The nanobody in this example covered a mostly helical surface of a DUF86 domain-containing protein from Ignavibacteria, where exposed hydrophobic side chains lay among serines, acidic residues and an arginine.

Target sequence: MGNEDRIRILHMIDAAVEALSFIDDVDKKIFSQSRILILSVIKDIEIIGEAASKISEETKLLYSEIPWKDIVGMRNRLIHGYFDVNINLVWNTTKNNLPPLIKSLKEIITKENE

Starting binder sequence: EVQLQESGGGLVQAGGSLRLSCAASGRTDSLDSMGWFRQAPGKEREFVAEIDWDDDETYYADSVKGRFTISRDNAKNTVYLQMNSLKPEDTAVYYCAAELDIVGFQLYWGQGTQVTVSS

Folding the sequences together gives this model.
């Protein structure tokens, strides 16, 4: 795995951890009503998708257990989305999909370091 | 385009109070909401409070409800965070954030102000 892909994976981890921290001390009701909080989480999801889109095909094949297409597809929905994008989708993605992604990405970094 | 300047941070004893201010300058005519986040040592940035500019609705993180109050001065484009009953776990860099109501929404951050609560 090249150094550029390593940096991209680290950026994905950082953004995912930050997105989770933004909603750690709030419930879904507060999240759905806070424009700053929604935008902050959306921005982190965009960072994850952007970094994933730039990962080399070699790395994607080597770590094919990562749902690269789904990760990039979520970013594309946010880019094409009107601002009435389903808040439930953003919340559920953050709560349910980011934790296992972080675990998988951290395992890649550990394996690449020995 | 929009600049945020925090002030009011410092060192305070547990149980004490502190008032943070954040003034927005520049292109503020689309200002929609302002709020506060904080980042404790070794942790990621977390939400603290937000106030909506048009109806003054406020939102708080669970850990600060009842102790912190967000307010604003409409004439000065300034938001305040009154922090009472401070605890050592409130120690963090506090960041002001602002959101502008335009197509695509624009989010701006301040540079942060340090709050240290000694036991």
């Amino acid at each position: 795995m090249g150094n550029e892909d390593r940096i991209r994976i680290l950026h994905m981890i950082d953004a995912a951890v930050e997105a989770l921290s933004f909603i750690d001390d709030v419930d879904k009701k507060i999240f759905s009503q806070s424009r700053i909080l929604i935008l902050s989480v959306i921005k982190d999801i965009e960072i994850i998708g952007e970094a994933a889109s730039k990962i080399s095909e070699e790395t994607k094949l080597l770590y094919s257990e990562i749902p690269w297409k789904d990760i990039v597809g979520m970013r594309n929905r946010l880019i094409h989305g009107y601002f009435d994008v389903n808040i439930n989708l953003v919340w559920n993605t953050t709560k349910n999909n980011l934790p296992p992604l972080i675990k998988s990405l951290k395992e890649i970094i550990t394996k690449e370091n020995e | 385009e929009v600049q945020l300047q925090e002030s009011g941070g410092g060192l305070v004893q547990a149980g004490g109070s502190l008032r943070l201010s954040c003034a927005a300058s520049g292109r503020t005519d689309s200002l929609d909401s302002m709020g506060w986040f904080r980042q404790a040592p070794g942790k990621e940035r977390e939400f603290v409070a937000e106030i909506d500019w048009d109806d003054d609705e406020t939102y708080y993180a669970d850990s600060v409800k009842g102790r912190f109050t967000i307010s604003r001065d409409n004439a000065k484009n300034t938001v305040y965070l009154q922090m009472n009953s401070l605890k050592p776990e409130d120690t963090a860099v506090y960041y002001c954030a602002a959101e502008l109501d335009i197509v695509g929404f624009q989010l701006y951050w301040g540079q942060g102000t340090q709050v240290t609560v000694s036991s």

Residues are numbered sequentially along each chain, not by an antibody scheme. The binder's framework lay over target residues from V17 to V26 and reached L37, while its three CDR loops gathered around the target's R35, I36 and L39. Each round made one or more swaps in the best design so far. All structures and outcomes here were computed, and none was tested in the laboratory.

## Round 1: Position 104

The first swap was G to S at position 104 in CDR3, where the glycine only grazed the target's F83. It was predicted to be neutral and was not kept. The serine found no lasting partner, so its hydroxyl probably had little to contribute.

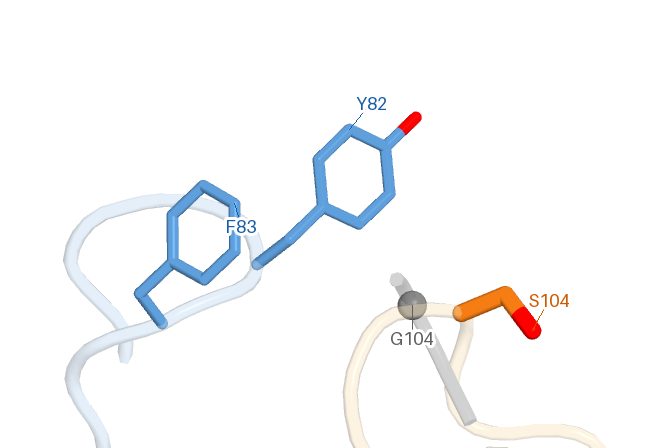
G to S at position 104, with the old residue in gray, the new one in orange and the target's Y82 and F83 in blue. In every panel, a dashed line is a polar contact in that particular model; the description keeps to bonds found in a majority of the models.

## Round 2: Position 32

In CDR1, D32 lay against the target's R35 and formed a salt bridge with it. Swapping D to Y at position 32 was predicted to impair binding severely, and the aspartate stayed. The variant could not be placed reliably on the target. A bulky, uncharged ring may have been a poor substitute for a carboxylate beside the arginine.

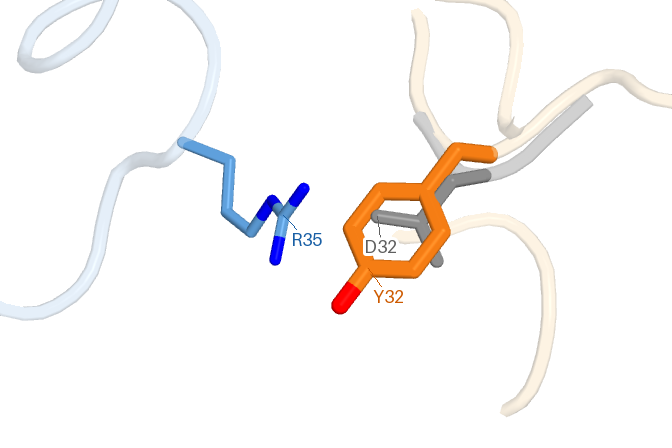
D to Y at position 32, beside the target's R35.

## Round 3: Position 99

The swap of E to W at position 99 altered a CDR3 residue that rested on the target's R35 and L39. It was predicted to be strongly deleterious and was discarded. No dependable bound arrangement emerged, perhaps because the indole was too large for this space.

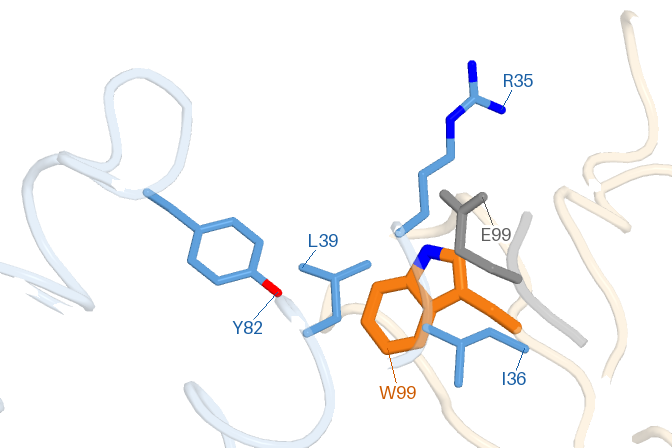
E to W at position 99, with target residues R35, I36, L39 and Y82.

## Round 4: Position 102

Next came I to D at position 102, a CDR3 site with no persistent target contact. The modelled interaction got stronger, and this became the best design so far.

The aspartate made no steady contact either, but the binder's E99 gained a salt bridge to the target's R35. Meanwhile, binder residues D32 and A97 lost their packing against R35 and I36, respectively. The benefit was probably indirect, through loop shape or extra negative charge in the arginine's neighborhood.

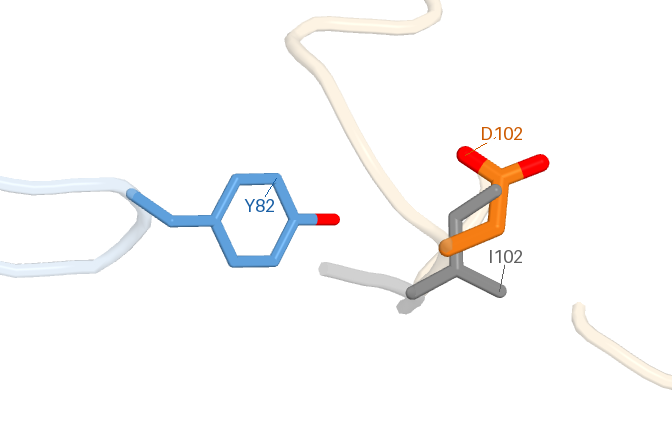
I to D at position 102, shown with the target's Y82.

## Round 5: Position 52

In CDR2, D52 had no stable contact with the target. With D to K at position 52, the binder was predicted to bind more tightly, and the swap was kept.

The lysine hydrogen-bonded to the backbone of the target's Q33, plausibly because it supplied both the reach and the donor that aspartate lacked. Elsewhere, the binder's R45 gained a salt bridge to target E18, and its E44 a backbone hydrogen bond to target S21, although its S33 no longer packed against I36.

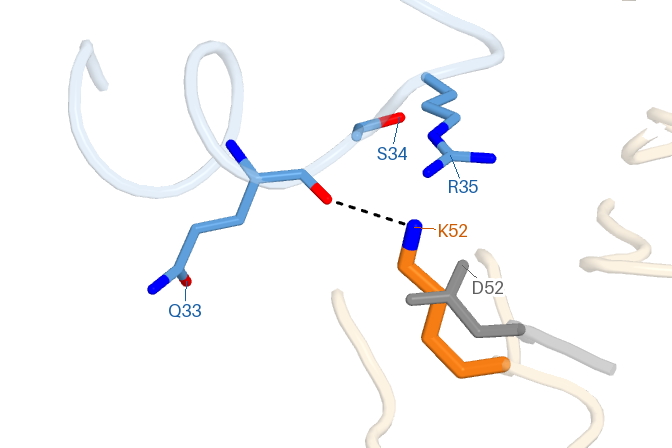
D to K at position 52, with the target's Q33, S34 and R35.

## Round 6: Positions 99 and 107

This round paired E to Q at position 99 with L to H at position 107. E99 had touched the target's I36 and L39 and formed a salt bridge with R35, while L107 had covered I36, L39 and S40. The pair was predicted to impair binding greatly and was dropped. No trustworthy complex was obtained. Losing the charge, placing a polar ring on hydrophobic residues, or both could have been responsible.

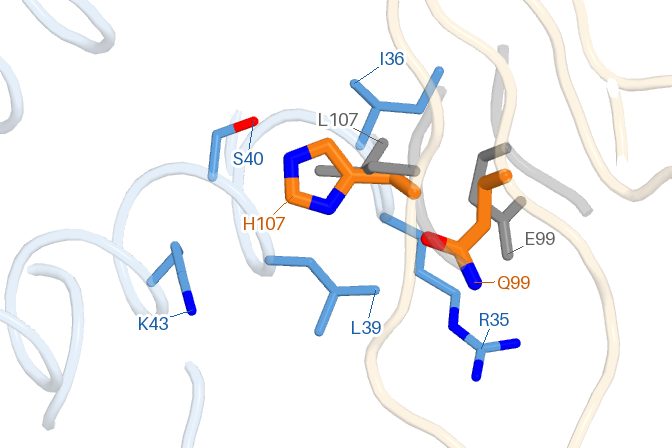
E to Q at position 99 and L to H at position 107, with target residues R35, I36, L39 and S40.

## Round 7: Position 105

The binder's F105 leaned on the target's R35 and L39. After a swap of F to W at position 105, the modelled interaction got weaker, so phenylalanine remained. Tryptophan touched target residues L39, F83 and V85 but left R35, and the binder's E44 lost its backbone bond to S21. The larger ring may have shifted how the binder sat.

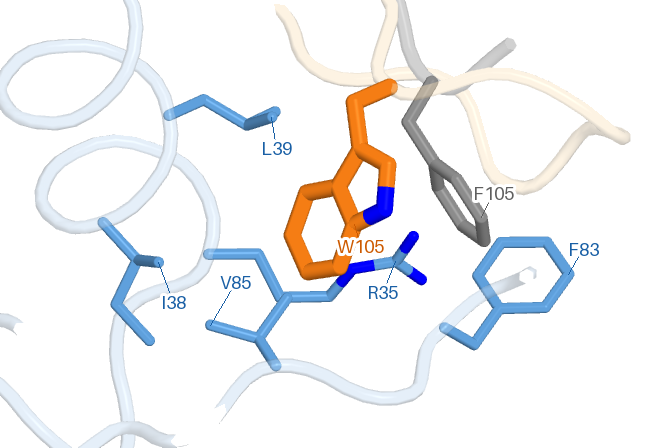
F to W at position 105, among the target's R35, L39, F83 and V85.

## Round 8: Positions 97 and 101

Two CDR3 swaps came together, A to P at position 97 and D to N at position 101. The alanine had brushed the target's I36, and the aspartate had formed a salt bridge with R35. The combination was predicted to be neutral and was not adopted. Proline settled against I36, while asparagine scarcely reached R35 and the binder's E44 lost its bond to S21. Gains and losses may have cancelled.

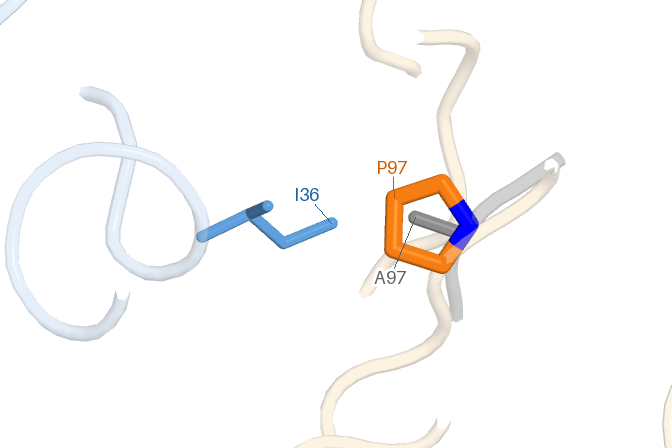
A to P at position 97, next to the target's I36.

## Round 9: Positions 105 and 107

The swaps were F to T at position 105, which had contacted the target's R35 and L39, and L to Y at position 107, which had contacted I36, L39 and S40. The variant was predicted to bind far more weakly and was set aside. Both new residues touched only L39. Reduced coverage of this helix probably outweighed a new contact between the binder's F47 and the target's I30.

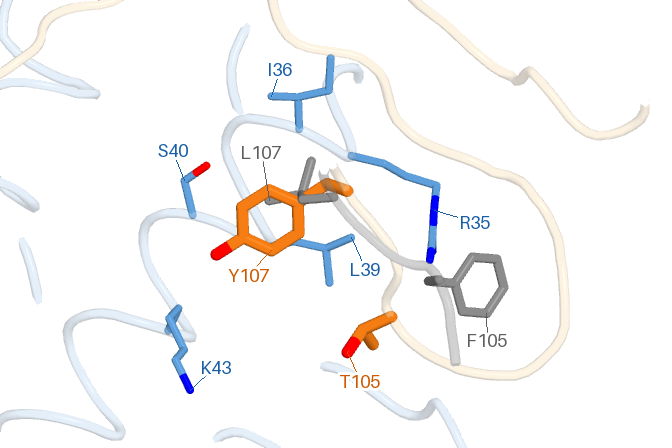
F to T at position 105 and L to Y at position 107, with target residues R35, I36, L39 and S40.

## Round 10: Positions 99 and 105

Here E to N at position 99 accompanied F to L at position 105. Both old residues had touched the target's R35 and L39, and E99 also had its I36 contact and R35 salt bridge. The pair was predicted to improve binding and was carried forward.

N99 lay against R35 and L39, and L105 reached target residues L39, I79 and Y82. The binder's F37 and F47 gained contacts with S40 and I36, respectively, while its positions 32, 99 and 101 all lost salt bridges to R35. Better packing may have outweighed charge pairing, though neither swap could be credited alone.

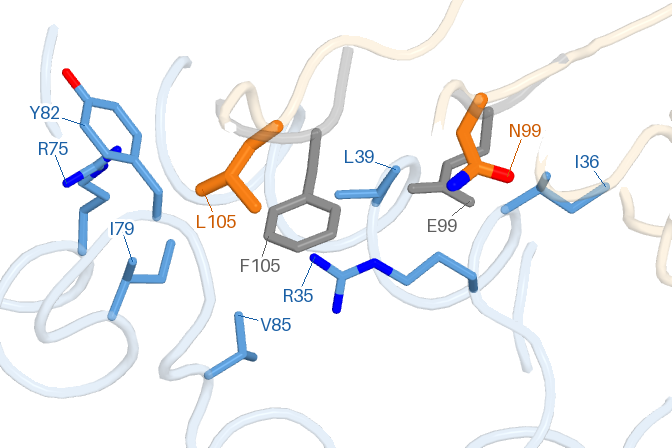
F to L at position 105 and E to N at position 99 near target R35, L39, I79 and Y82, with the old binder superimposed on the new pose.

## Round 11: Positions 98 and 107

This round combined A to D at position 98, which had no regular target contact, with L to I at position 107, which sat on the target's I36, L39 and S40. The combination was predicted to be highly deleterious and was rejected. The binder's placement became uncertain. A charge at the base of CDR3 or a beta-branched side chain might have disturbed the loop.

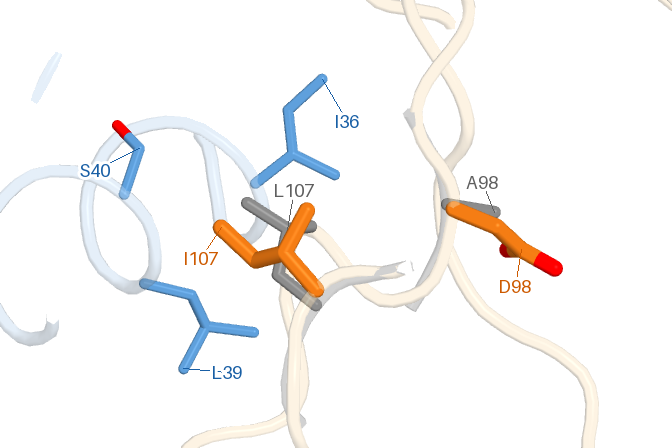
L to I at position 107 and A to D at position 98, overlaid on the earlier design's pose with target I36, L39 and S40.

## Round 12: Position 32

By now the binder's D32 only skimmed the target's R35. Swapping D to E at position 32 left the modelled interaction essentially unchanged, and aspartate was retained. Glutamate made the same marginal contact, suggesting that extra reach offered little here.

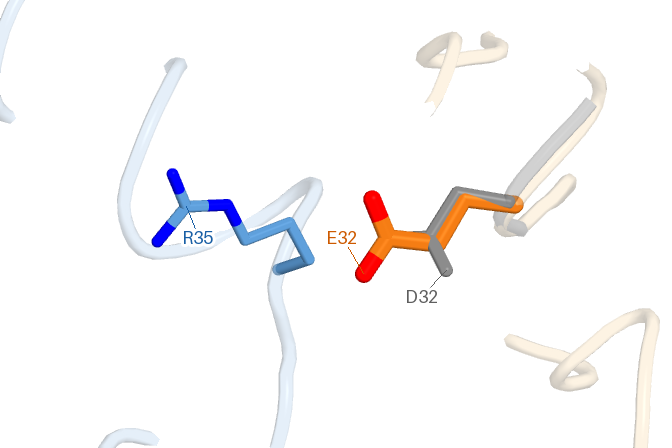
D to E at position 32, near the target's R35.

## Round 13: Position 35

The binder's G35, in CDR1, made slight contact with the target's I36. With G to M at position 35, it was predicted to bind much more weakly, so glycine stayed. No convincing complex formed. The absence of a side chain may have been what left room for I36.

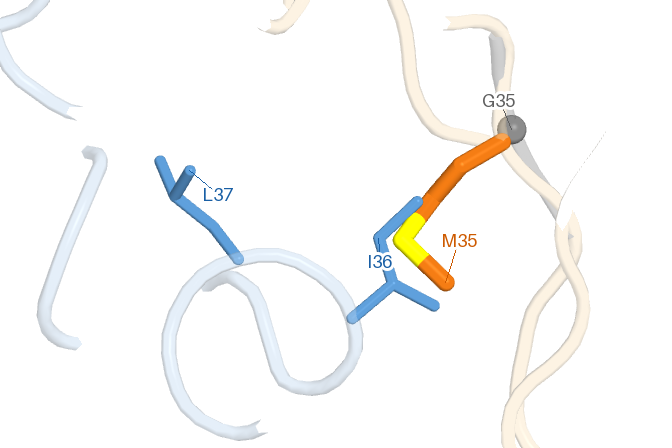
G to M at position 35, overlaid on the earlier design's pose with target I36 and L37.

## Round 14: Position 50

In CDR2, E50 touched the target's S34 and I36 and hydrogen-bonded to S34 and the backbone of R35. The swap of E to F at position 50 was predicted to be deleterious and was not kept.

The ring rested on Q33 and S34 without those bonds, and the binder's F37 and F47 lost the contacts gained in round 10. A carboxylate probably suited this spot because the start of a helix exposes backbone donors, which phenylalanine cannot satisfy.

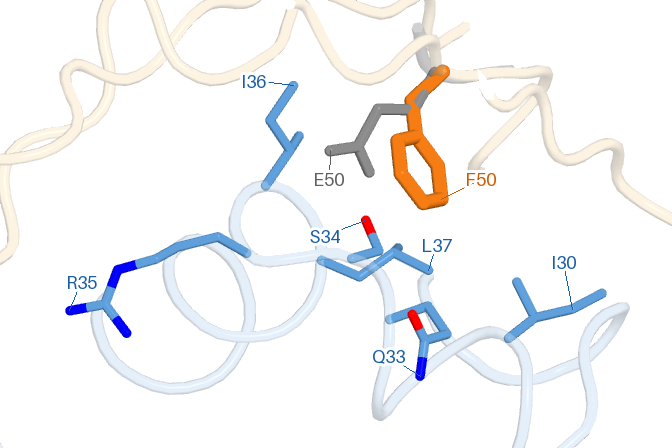
E to F at position 50, with target residues Q33, S34, R35 and I36.

## Round 15: Positions 35, 99 and 103

The swaps were G to R at position 35, N to G at position 99 and V to H at position 103. G35 and V103 had grazed the target's I36 and F83, respectively, and N99 had rested on its R35 and L39. The modelled interaction got far weaker, and all were discarded. No reliable placement remained to interpret. Crowding at binder position 35 would fit round 13, but the other swaps may have contributed.

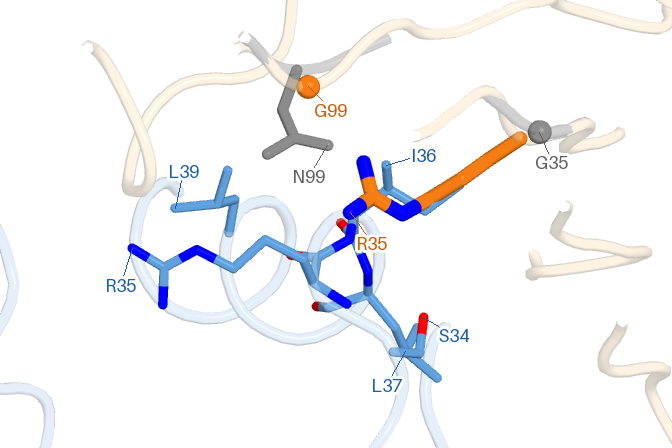
N to G at position 99 and G to R at position 35, overlaid on the earlier design's pose with target R35, I36 and L39.

## Round 16: Position 107

The swap of L to M at position 107 replaced the leucine lying across the target's I36, L39 and S40. It was predicted to impair binding, and leucine stayed. Methionine kept I36 and L39 but lost S40, so its flexible, unbranched chain may have fitted the helix less closely.

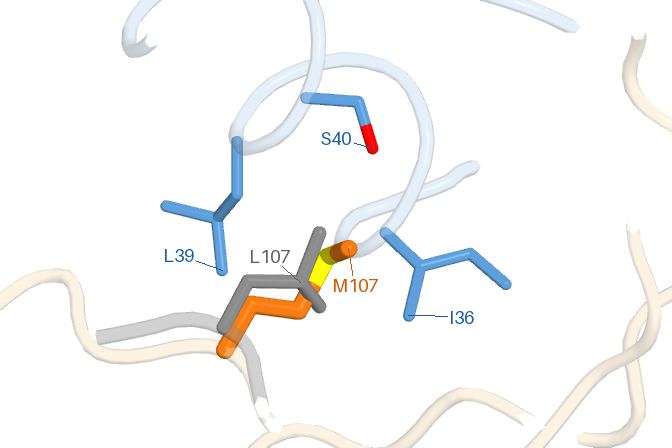
L to M at position 107, against the target's I36, L39 and S40.

## Round 17: Positions 34, 59 and 107

This round combined M to V at position 34, Y to L at position 59 and L to N at position 107. On the target, M34 had brushed I36, Y59 had touched Q33, and L107 had covered I36, L39 and S40. The set was predicted to be beneficial and became the best design so far.

V34 remained marginal, while L59 spread over target I30, Q33 and S34. N107 lay against I36 and hydrogen-bonded to its backbone and to S40. The binder's E44 and V103 gained backbone bonds to target S21 and Y82, respectively, although its F37, F47 and N99 lost some packing. The new hydrogen bonds plausibly helped, but no swap was tested alone.

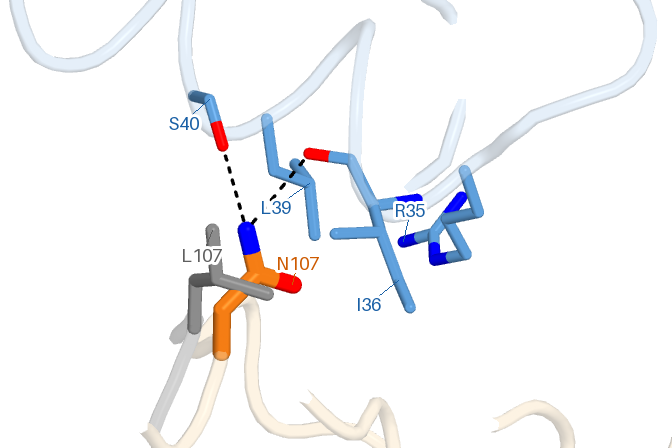
L to N at position 107, with the target's R35, I36, L39 and S40.

## Round 18: Position 33

In CDR1, S33 lightly touched the target's I36. Swapping S to F at position 33 was predicted to impair binding severely, and serine was retained. The ring pressed on target R35 and I36, but the binder's V103 lost its hold on Y82 and F83, and its E44 lost the bond to S21. The added bulk may have tilted the binder away from those partners.

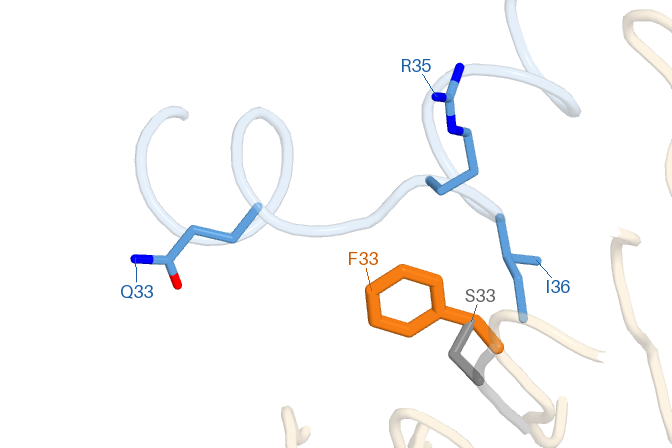
S to F at position 33, with target residues Q33, R35 and I36.

## The resulting design

The best design overall came from round 17 and was predicted to bind far more tightly than the start. Its new residues were V34, K52, L59, N99, D102, L105 and N107.

Final binder sequence: EVQLQESGGGLVQAGGSLRLSCAASGRTDSLDSVGWFRQAPGKEREFVAEIKWDDDETLYADSVKGRFTISRDNAKNTVYLQMNSLKPEDTAVYYCAANLDDVGLQNYWGQGTQVTVSS

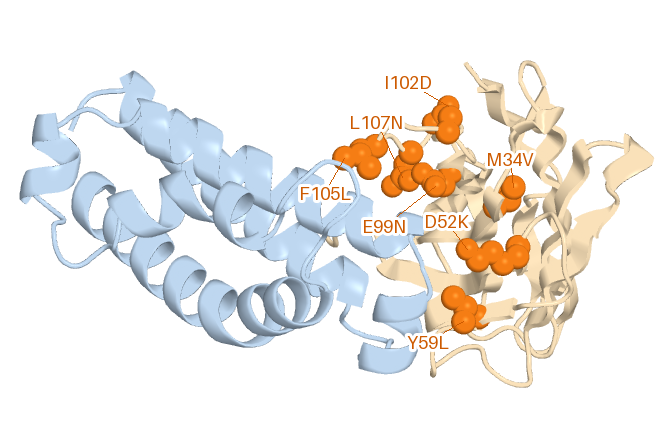
The whole final complex, with the target in pale blue, the binder in pale orange and side chains that differ from the start as orange spheres.

## What the predictions favored

The framework carried much of the modelled interface, although its contacts were never varied. The binder's aromatic F37 and F47 together covered target F22, V26, I30, I36 and L37. Its R45 paired with target E18, the backbones of E44 and R45 bonded to S21, and D62 and S63 hydrogen-bonded to D25.

In CDR2, the predictions favored glutamate at position 50 to bond with the target's S34, and lysine at 52, though its Q33 bond did not persist in the final complex. In CDR3, they favored aspartate over isoleucine at 102, without direct contact. Within combined swaps, they favored leucines at 59 and 105, against target I30 and L39, and compact amides at 99 and 107, beside target R35 and S40.

The predictions disfavored bulk around the target's R35, I36 and L39. Large aromatics at binder positions 32, 33, 50 and 99, tryptophan at 105 and methionine at 35 or 107 each weakened the modelled interaction. This helix appeared to prefer modest side chains and well-placed hydrogen bonds, even at the cost of salt bridges to R35.